Mutational analysis of a nanobody designed against a helix-turn-helix transcriptional regulator

The target was a helix-turn-helix transcriptional regulator from Bacillota.

Target sequence (possibly a single domain): MFSFRLKQLREKAGWTQEELAAKLNLTQSTIAYYENDRKKPTLENAKIIARLFNISLDFLIGFTDNINDVALKEEYNNYSISCDILEDIRKLSPQGKKDLENFIELLKLRDKQLEIKDN

Starting nanobody (VHH), numbered sequentially: EVQLQESGGGLVQAGGSLRLSCAASGRTSSIDAMGWFRQAPGKEREFVAEIELSDGITYYADSVKGRFTISRDNAKNTVYLQMNSLKPEDTAVYYCAAEGASSGRWDYWGQGTQVTVSS

Predicted starting complex, target first:
Amino acid sequence: MFSFRLKQLREKAGWTQEELAAKLNLTQSTIAYYENDRKKPTLENAKIIARLFNISLDFLIGFTDNINDVALKEEYNNYSISCDILEDIRKLSPQGKKDLENFIELLKLRDKQLEIKDN
Amino acid sequence: EVQLQESGGGLVQAGGSLRLSCAASGRTSSIDAMGWFRQAPGKEREFVAEIELSDGITYYADSVKGRFTISRDNAKNTVYLQMNSLKPEDTAVYYCAAEGASSGRWDYWGQGTQVTVSS
């Protein structure tokens, strides 16, 4: 599944194997081996491929067949929480992350007090 | 660790030839591929040629096909770049690179050797 999806993604982008290898800092032989199913990608190489094509790792490695699931996940993330704020969270100190967790819990309590749910 | 040492650079007239060498030392049994890159002043580093050390398969950038030949001497852990029909636009620092331990990536780099092609 990975080899087939990699080839589809590269061809859709209009790139040769040489161009793809250059964009990823991989050897051209590695791209050829991946597309011919002669070699499985390392986790690190799968992650850089997924980033290049802006797709989930799950789609790339065959855990999902539906490209709309990938697009829906991206739309949900953009609507609720941007990628920039997630990266900012990763840069927080350990104490800063703890304070954020506590603030989220306070917001959940406020939201619960403002809602009446029939569950 | 792997160390790479380039040699053979210099000044040559347009239309001339030059042969670059790259000797690998250290843990050379873990090297799967070697290749050449070049960087002209003010430009990004670009791929030139690659050779797989096990089967001898080669890849070339379009700009050098038919003019450059990569080859290997496995007994000396050395690869060569024979550069023929040199043009002023081939002027650059040439870097040797190697893929380690089936990583698929260019893990090791030499210091570079200057090639200057005068008109």

Every structure and binding outcome described here was predicted, and nothing was measured.

1. A33G+G104L greatly reduced predicted binding. In the parent, Ala33 of CDR1 only grazed target Thr27, while Gly104 of CDR3 formed a backbone-to-backbone hydrogen bond with it. The mutant could not be placed reliably on the target. Leucine may have obstructed the close approach of the two backbones, although the mutations were not tested separately.

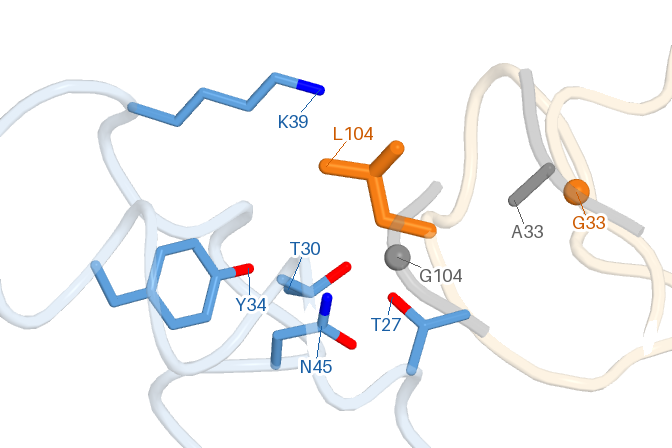
A33G+G104L near target Thr27, Thr30 and Tyr34, with old side chains in gray, new ones in orange and target residues in blue. Throughout, dashed lines are the polar contacts of just the one model drawn; the text goes by what most predictions agree on, which may be fewer bonds.

2. With E99F in CDR3, predicted binding was sharply reduced. Glu99 had rested against target Thr27 and formed a salt bridge with Lys39, whereas the mutant had no dependable binding mode. A bulky, uncharged ring probably suited this polar site poorly.

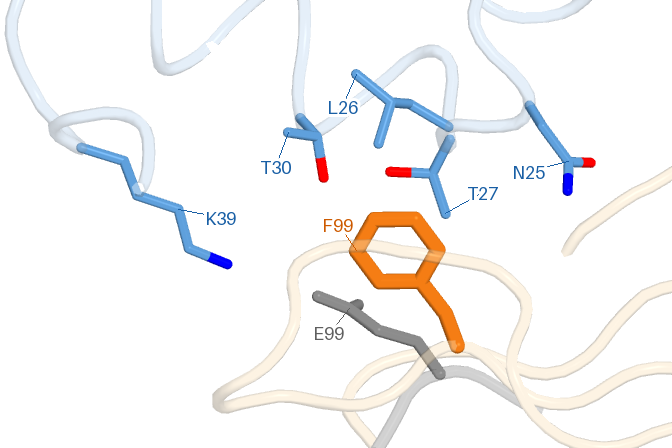
E99F with target Thr27, Thr30 and Lys39.

3. W106N in CDR3 strongly reduced predicted binding. The parent's tryptophan lay against target loop residues Asn25 and Thr27. No convincing complex emerged with asparagine, which presumably could not replace the broad packing surface of the indole.

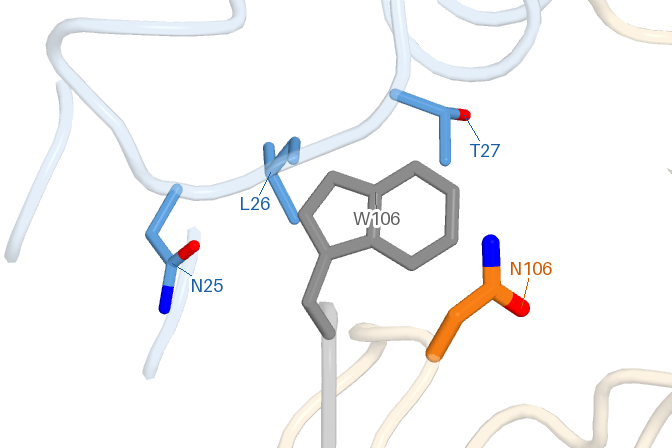
W106N beside target Asn25, Leu26 and Thr27.

4. Predicted binding was greatly reduced by Y59G in CDR2. Tyr59 had packed against Gln28 and Ser29 in a target helix. Glycine left no side chain to cover that surface, which may explain why the mutant's position was uncertain.

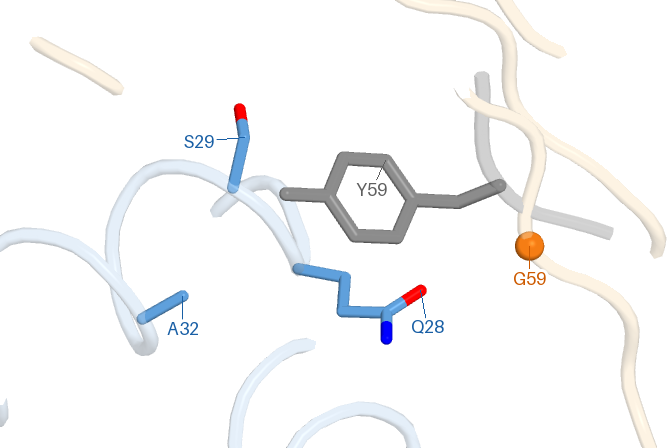
Y59G with target Gln28, Ser29 and Ala32.

5. The Y59W+R105F mutant showed much reduced predicted binding. In the parent, Tyr59 contacted target Gln28 and Ser29, and Arg105 of CDR3 lay against Leu26 and hydrogen-bonded to Asn45. Phenylalanine cannot make that side-chain bond, and tryptophan needs more room than tyrosine. Without a reliable model of the complex, neither explanation could be preferred.

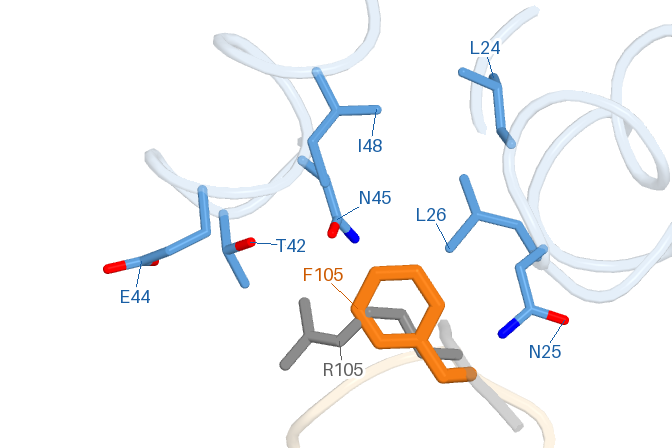
R105F with target Leu24, Leu26, Asn45 and Ile48.

6. E52Y+G104N severely reduced predicted binding. Glu52 of CDR2 had packed against and hydrogen-bonded to target Ser29, while Gly104 paired with the Thr27 backbone. The mutant adopted no well-defined orientation. Both mutations added bulk at close polar contacts, so either could have been responsible.

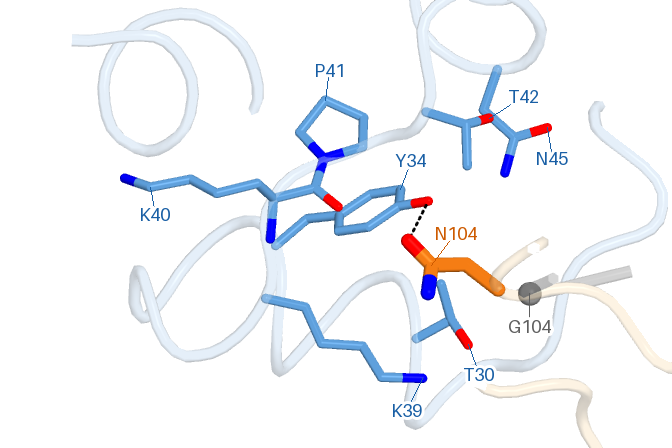
G104N with target Thr30, Tyr34, Lys39 and Asn45.

7. For W106F, predicted binding was reduced, though less severely than for W106N. Trp106 had covered target Asn25 and Thr27, and the mutant's contacts could not be assigned with confidence. A smaller aromatic ring appeared to be only a partial substitute for the indole.

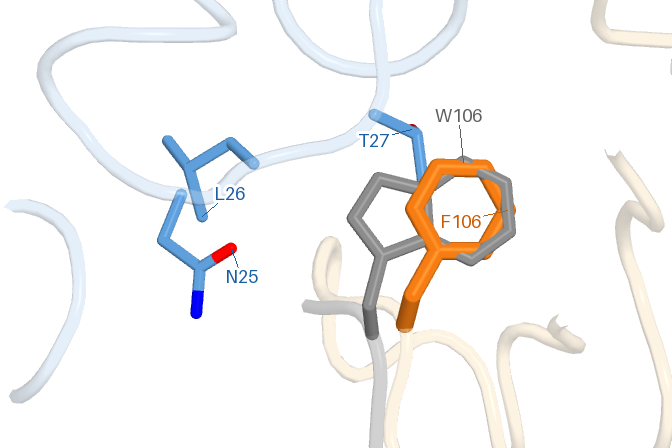
W106F beside target Asn25, Leu26 and Thr27.

8. S103D+W106F greatly reduced predicted binding. In the parent, the backbone of Ser103 in CDR3 hydrogen-bonded to target Asn45, and Trp106 packed against Asn25 and Thr27. No trustworthy complex was obtained. The loss exceeded that of W106F alone, suggesting that aspartate carried an additional cost in this background, perhaps through its charge.

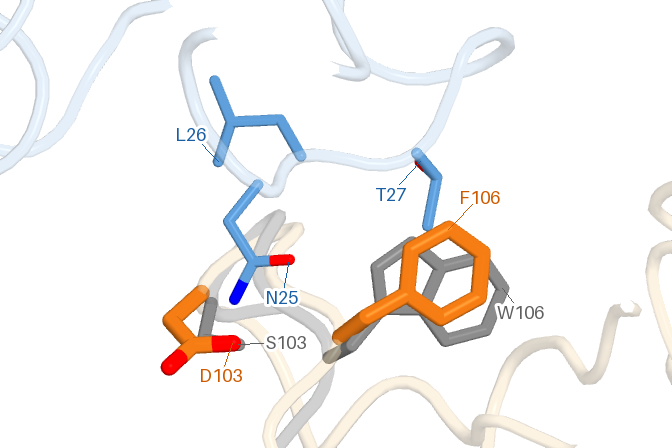
S103D+W106F with target Asn25, Leu26 and Thr27.

9. Predicted binding was strongly reduced with A33L. Ala33 had sat just within reach of target Thr27, and the mutant could not be positioned convincingly. Leucine may have been too long for the available space.

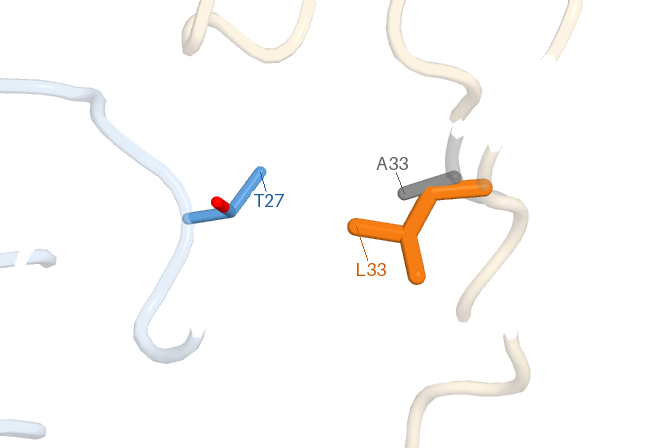
A33L next to target Thr27.

10. G104R+W106F left predicted binding far below that of the parent. Gly104 and Trp106 had both engaged target Thr27, by backbone hydrogen bonding and packing respectively, and the new interface was unresolved. Because W106F alone was less damaging, the large arginine probably added to the loss.

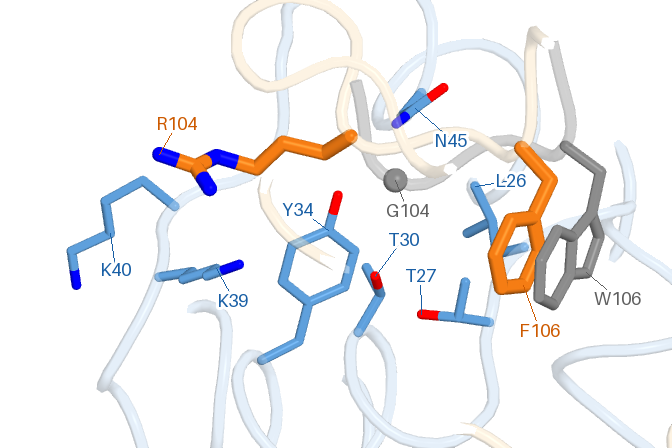
G104R+W106F with target Leu26, Thr27, Tyr34 and Lys39.

11. E99D improved predicted binding, and this mutant became the parent. Asp99, one methylene shorter than glutamate, still packed against target Thr27 but no longer formed the salt bridge with Lys39. The nanobody gained hydrogen bonds from the Gly104 backbone to target Thr30 and from Arg105 to the Leu24 backbone, while losing those from Glu52 to Ser29 and from Arg105 to Asn45. The shorter acid may have let CDR3 settle more favorably against the target, and the original salt bridge appeared dispensable.

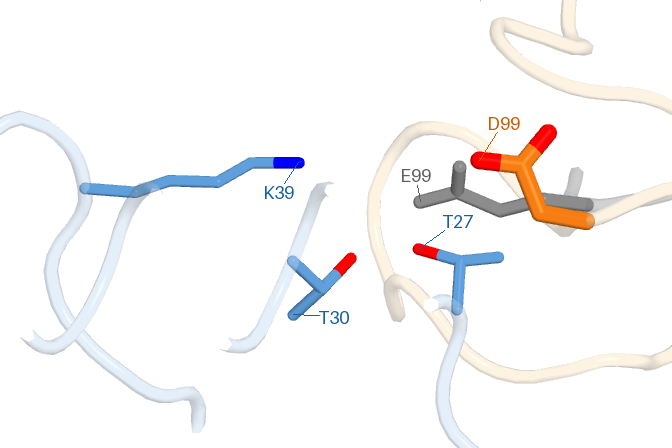
E99D with target Thr27, Thr30 and Lys39.

12. On the new parent, G104S greatly reduced predicted binding. The Gly104 backbone had hydrogen-bonded to both target Thr27 and Thr30, but no reliable arrangement was found with serine. That so small a side chain was disruptive suggested either very tight space or a backbone conformation favorable only to glycine.

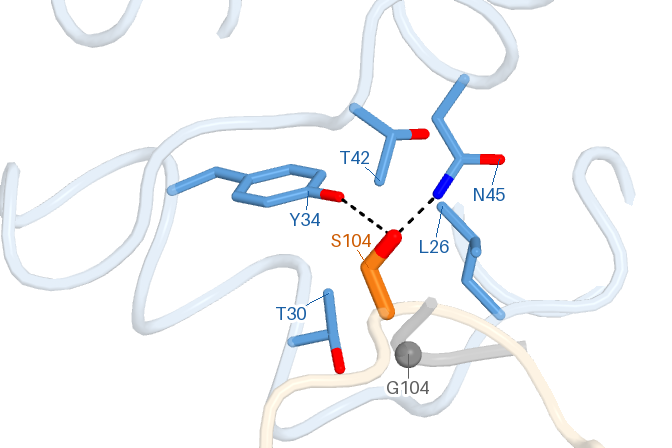
G104S with target Leu26, Thr30, Tyr34 and Asn45.

13. Predicted binding of G104S+R105W was sharply reduced. Next to Gly104 and its backbone bonds, Arg105 had packed against target Leu26 and donated a hydrogen bond to the Leu24 backbone. The mutant's placement was uncertain. Since G104S alone caused a large loss, little could be concluded about tryptophan at position 105.

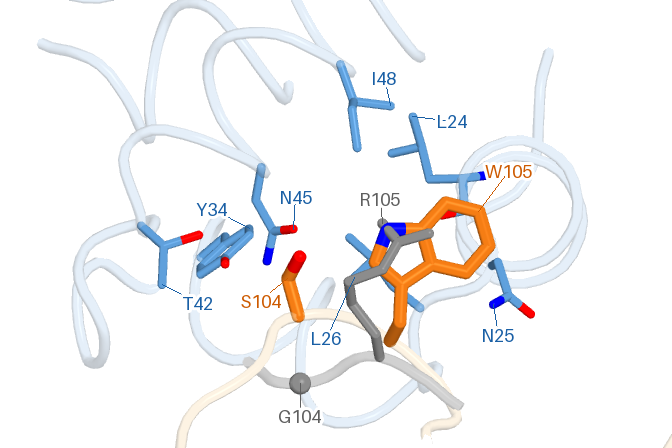
G104S+R105W overlaid on the parent's pose, with target Leu24, Leu26 and Asn45.

14. G104I produced a large reduction in predicted binding. Glycine had brought the loop within hydrogen-bonding distance of target Thr27 and Thr30, whereas isoleucine gave no credible complex. As hydrophobic and polar replacements fared alike, the constraint was probably geometric.

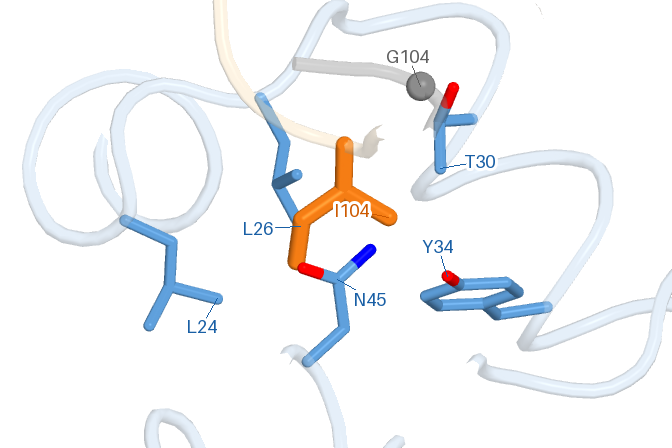
G104I superimposed on the parent's pose, with target Leu26, Thr30 and Tyr34.

15. With Y59H+G104T, predicted binding was greatly reduced. Neither the packing of position 59 against target Gln28 and Ser29 nor the backbone bonds of position 104 could be confirmed in the poorly defined complex. Loss of glycine was a plausible cause, given mutants 12 and 14, and the effect of the smaller histidine ring remained unknown.

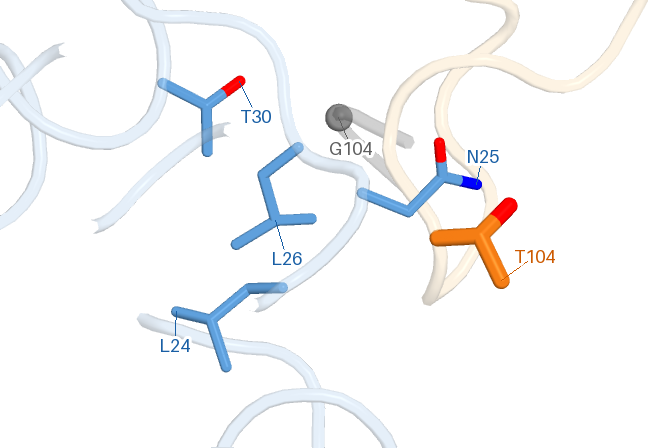
G104T placed on the parent's pose, with target Asn25, Leu26 and Thr30.

16. A101E+S103N left predicted binding essentially unchanged, and the parent was retained. The backbone of Ala101 in CDR3 had hydrogen-bonded to target Lys39, but Glu101 made no persistent contact. Asn103 preserved the backbone bond to target Asn45. Elsewhere, nanobody Asp32 gained a salt bridge with Lys39, Ala33 packed against Thr27, and Asp55 hydrogen-bonded to Tyr33. These gains may have been offset by the losses, which also included Asp99 packing against target Thr27 and the Gly104 bond to Thr30.

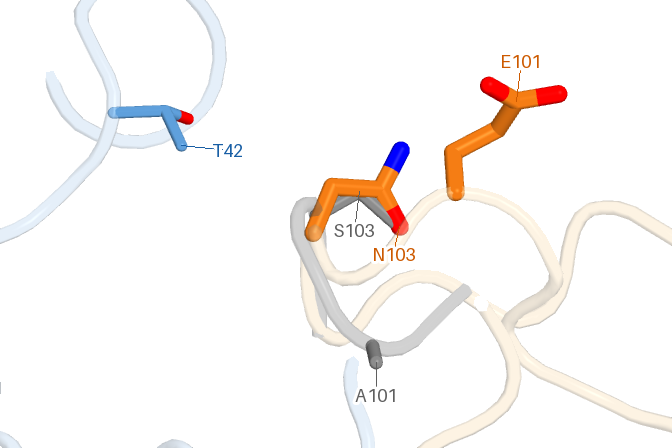
A101E+S103N with target Thr42.

17. Predicted binding was improved by A33V+S103N, and both mutations were carried forward. Ala33 had only brushed target Thr27 and Ser29, whereas Val33 packed against Thr27. Asn103 kept the backbone bond to Asn45. Nanobody Asp32 formed a salt bridge with target Lys39, and Glu52 and Arg105 regained their hydrogen bonds to Ser29 and Asn45, respectively. The bonds from Glu50 to the Ser29 side chain and from Gly104 to Thr30 were lost. Valine may have filled a gap too small for leucine. The neutral result of mutant 16, which shared S103N, fitted that reading, but neither mutation was tested alone.

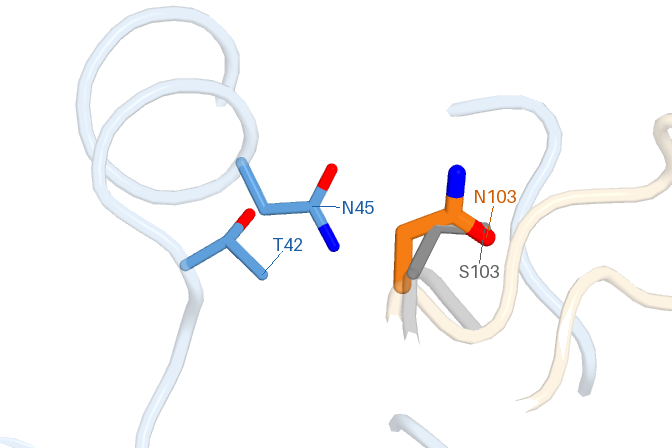
S103N with target Thr42 and Asn45.

18. W106T strongly reduced predicted binding. In this parent, Trp106 lay across target Asn25, Leu26 and Thr27, paired its backbone with that of Asn25, and hydrogen-bonded through its side chain to the Leu26 backbone. The mutant had no dependable binding mode, probably because threonine was too small to reproduce the indole's packing and reach.

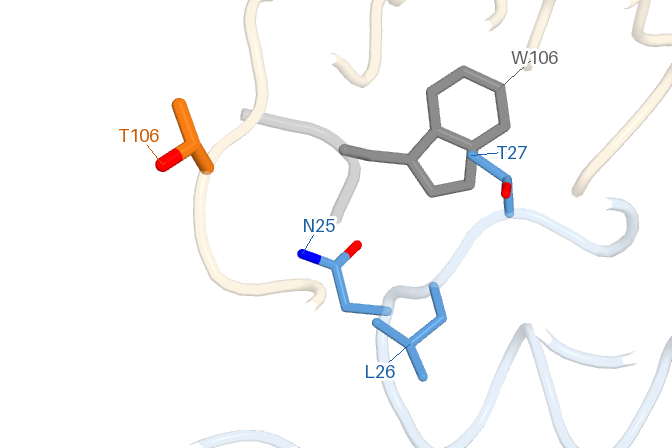
W106T overlaid on the parent's pose, with target Asn25, Leu26 and Thr27.

The best design was mutant 17, which carried A33V+E99D+S103N. Its predicted binding was greatly improved over that of the starting nanobody, and its interface was modelled with moderate confidence.

Final sequence: EVQLQESGGGLVQAGGSLRLSCAASGRTSSIDVMGWFRQAPGKEREFVAEIELSDGITYYADSVKGRFTISRDNAKNTVYLQMNSLKPEDTAVYYCAADGASNGRWDYWGQGTQVTVSS

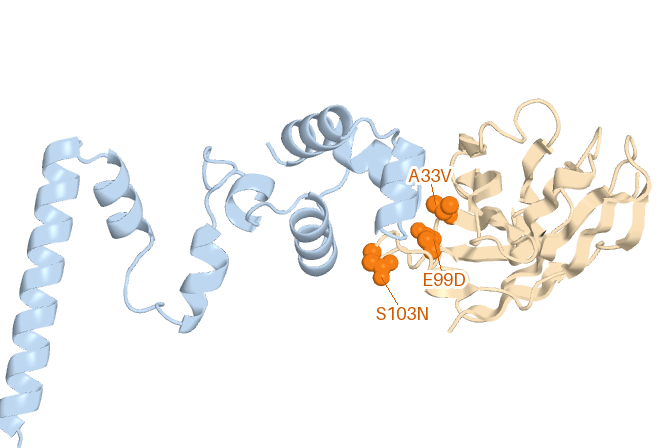
The final complex, with the target in pale blue, the nanobody in pale orange and the A33V+E99D+S103N side chains as orange spheres.

Overall, the predictions favored a binder that fitted closely along target Leu24 to Ser29, centered on Thr27 and making extensive use of the target backbone. The clearest preferences in the nanobody were glycine at 104 for backbone pairing, tryptophan at 106 for broad packing, and the short acid aspartate at 99. Tyrosine at 59 covered target Gln28 and Ser29, and compact, hydrophobic valine at 33 was favored together with asparagine at 103. Charged nanobody residues supplied the surrounding contacts, although none was mutated alone: Asp32 with target Lys39, Glu50 with Gln28 and Ser29, Glu52 with Ser29 and Tyr33, and Arg105 with Leu24 and Asn45. The predictions argued against adding a side chain at 104, shrinking Trp106, stripping the side chain from Tyr59, or introducing bulk such as leucine at 33 or phenylalanine at 99.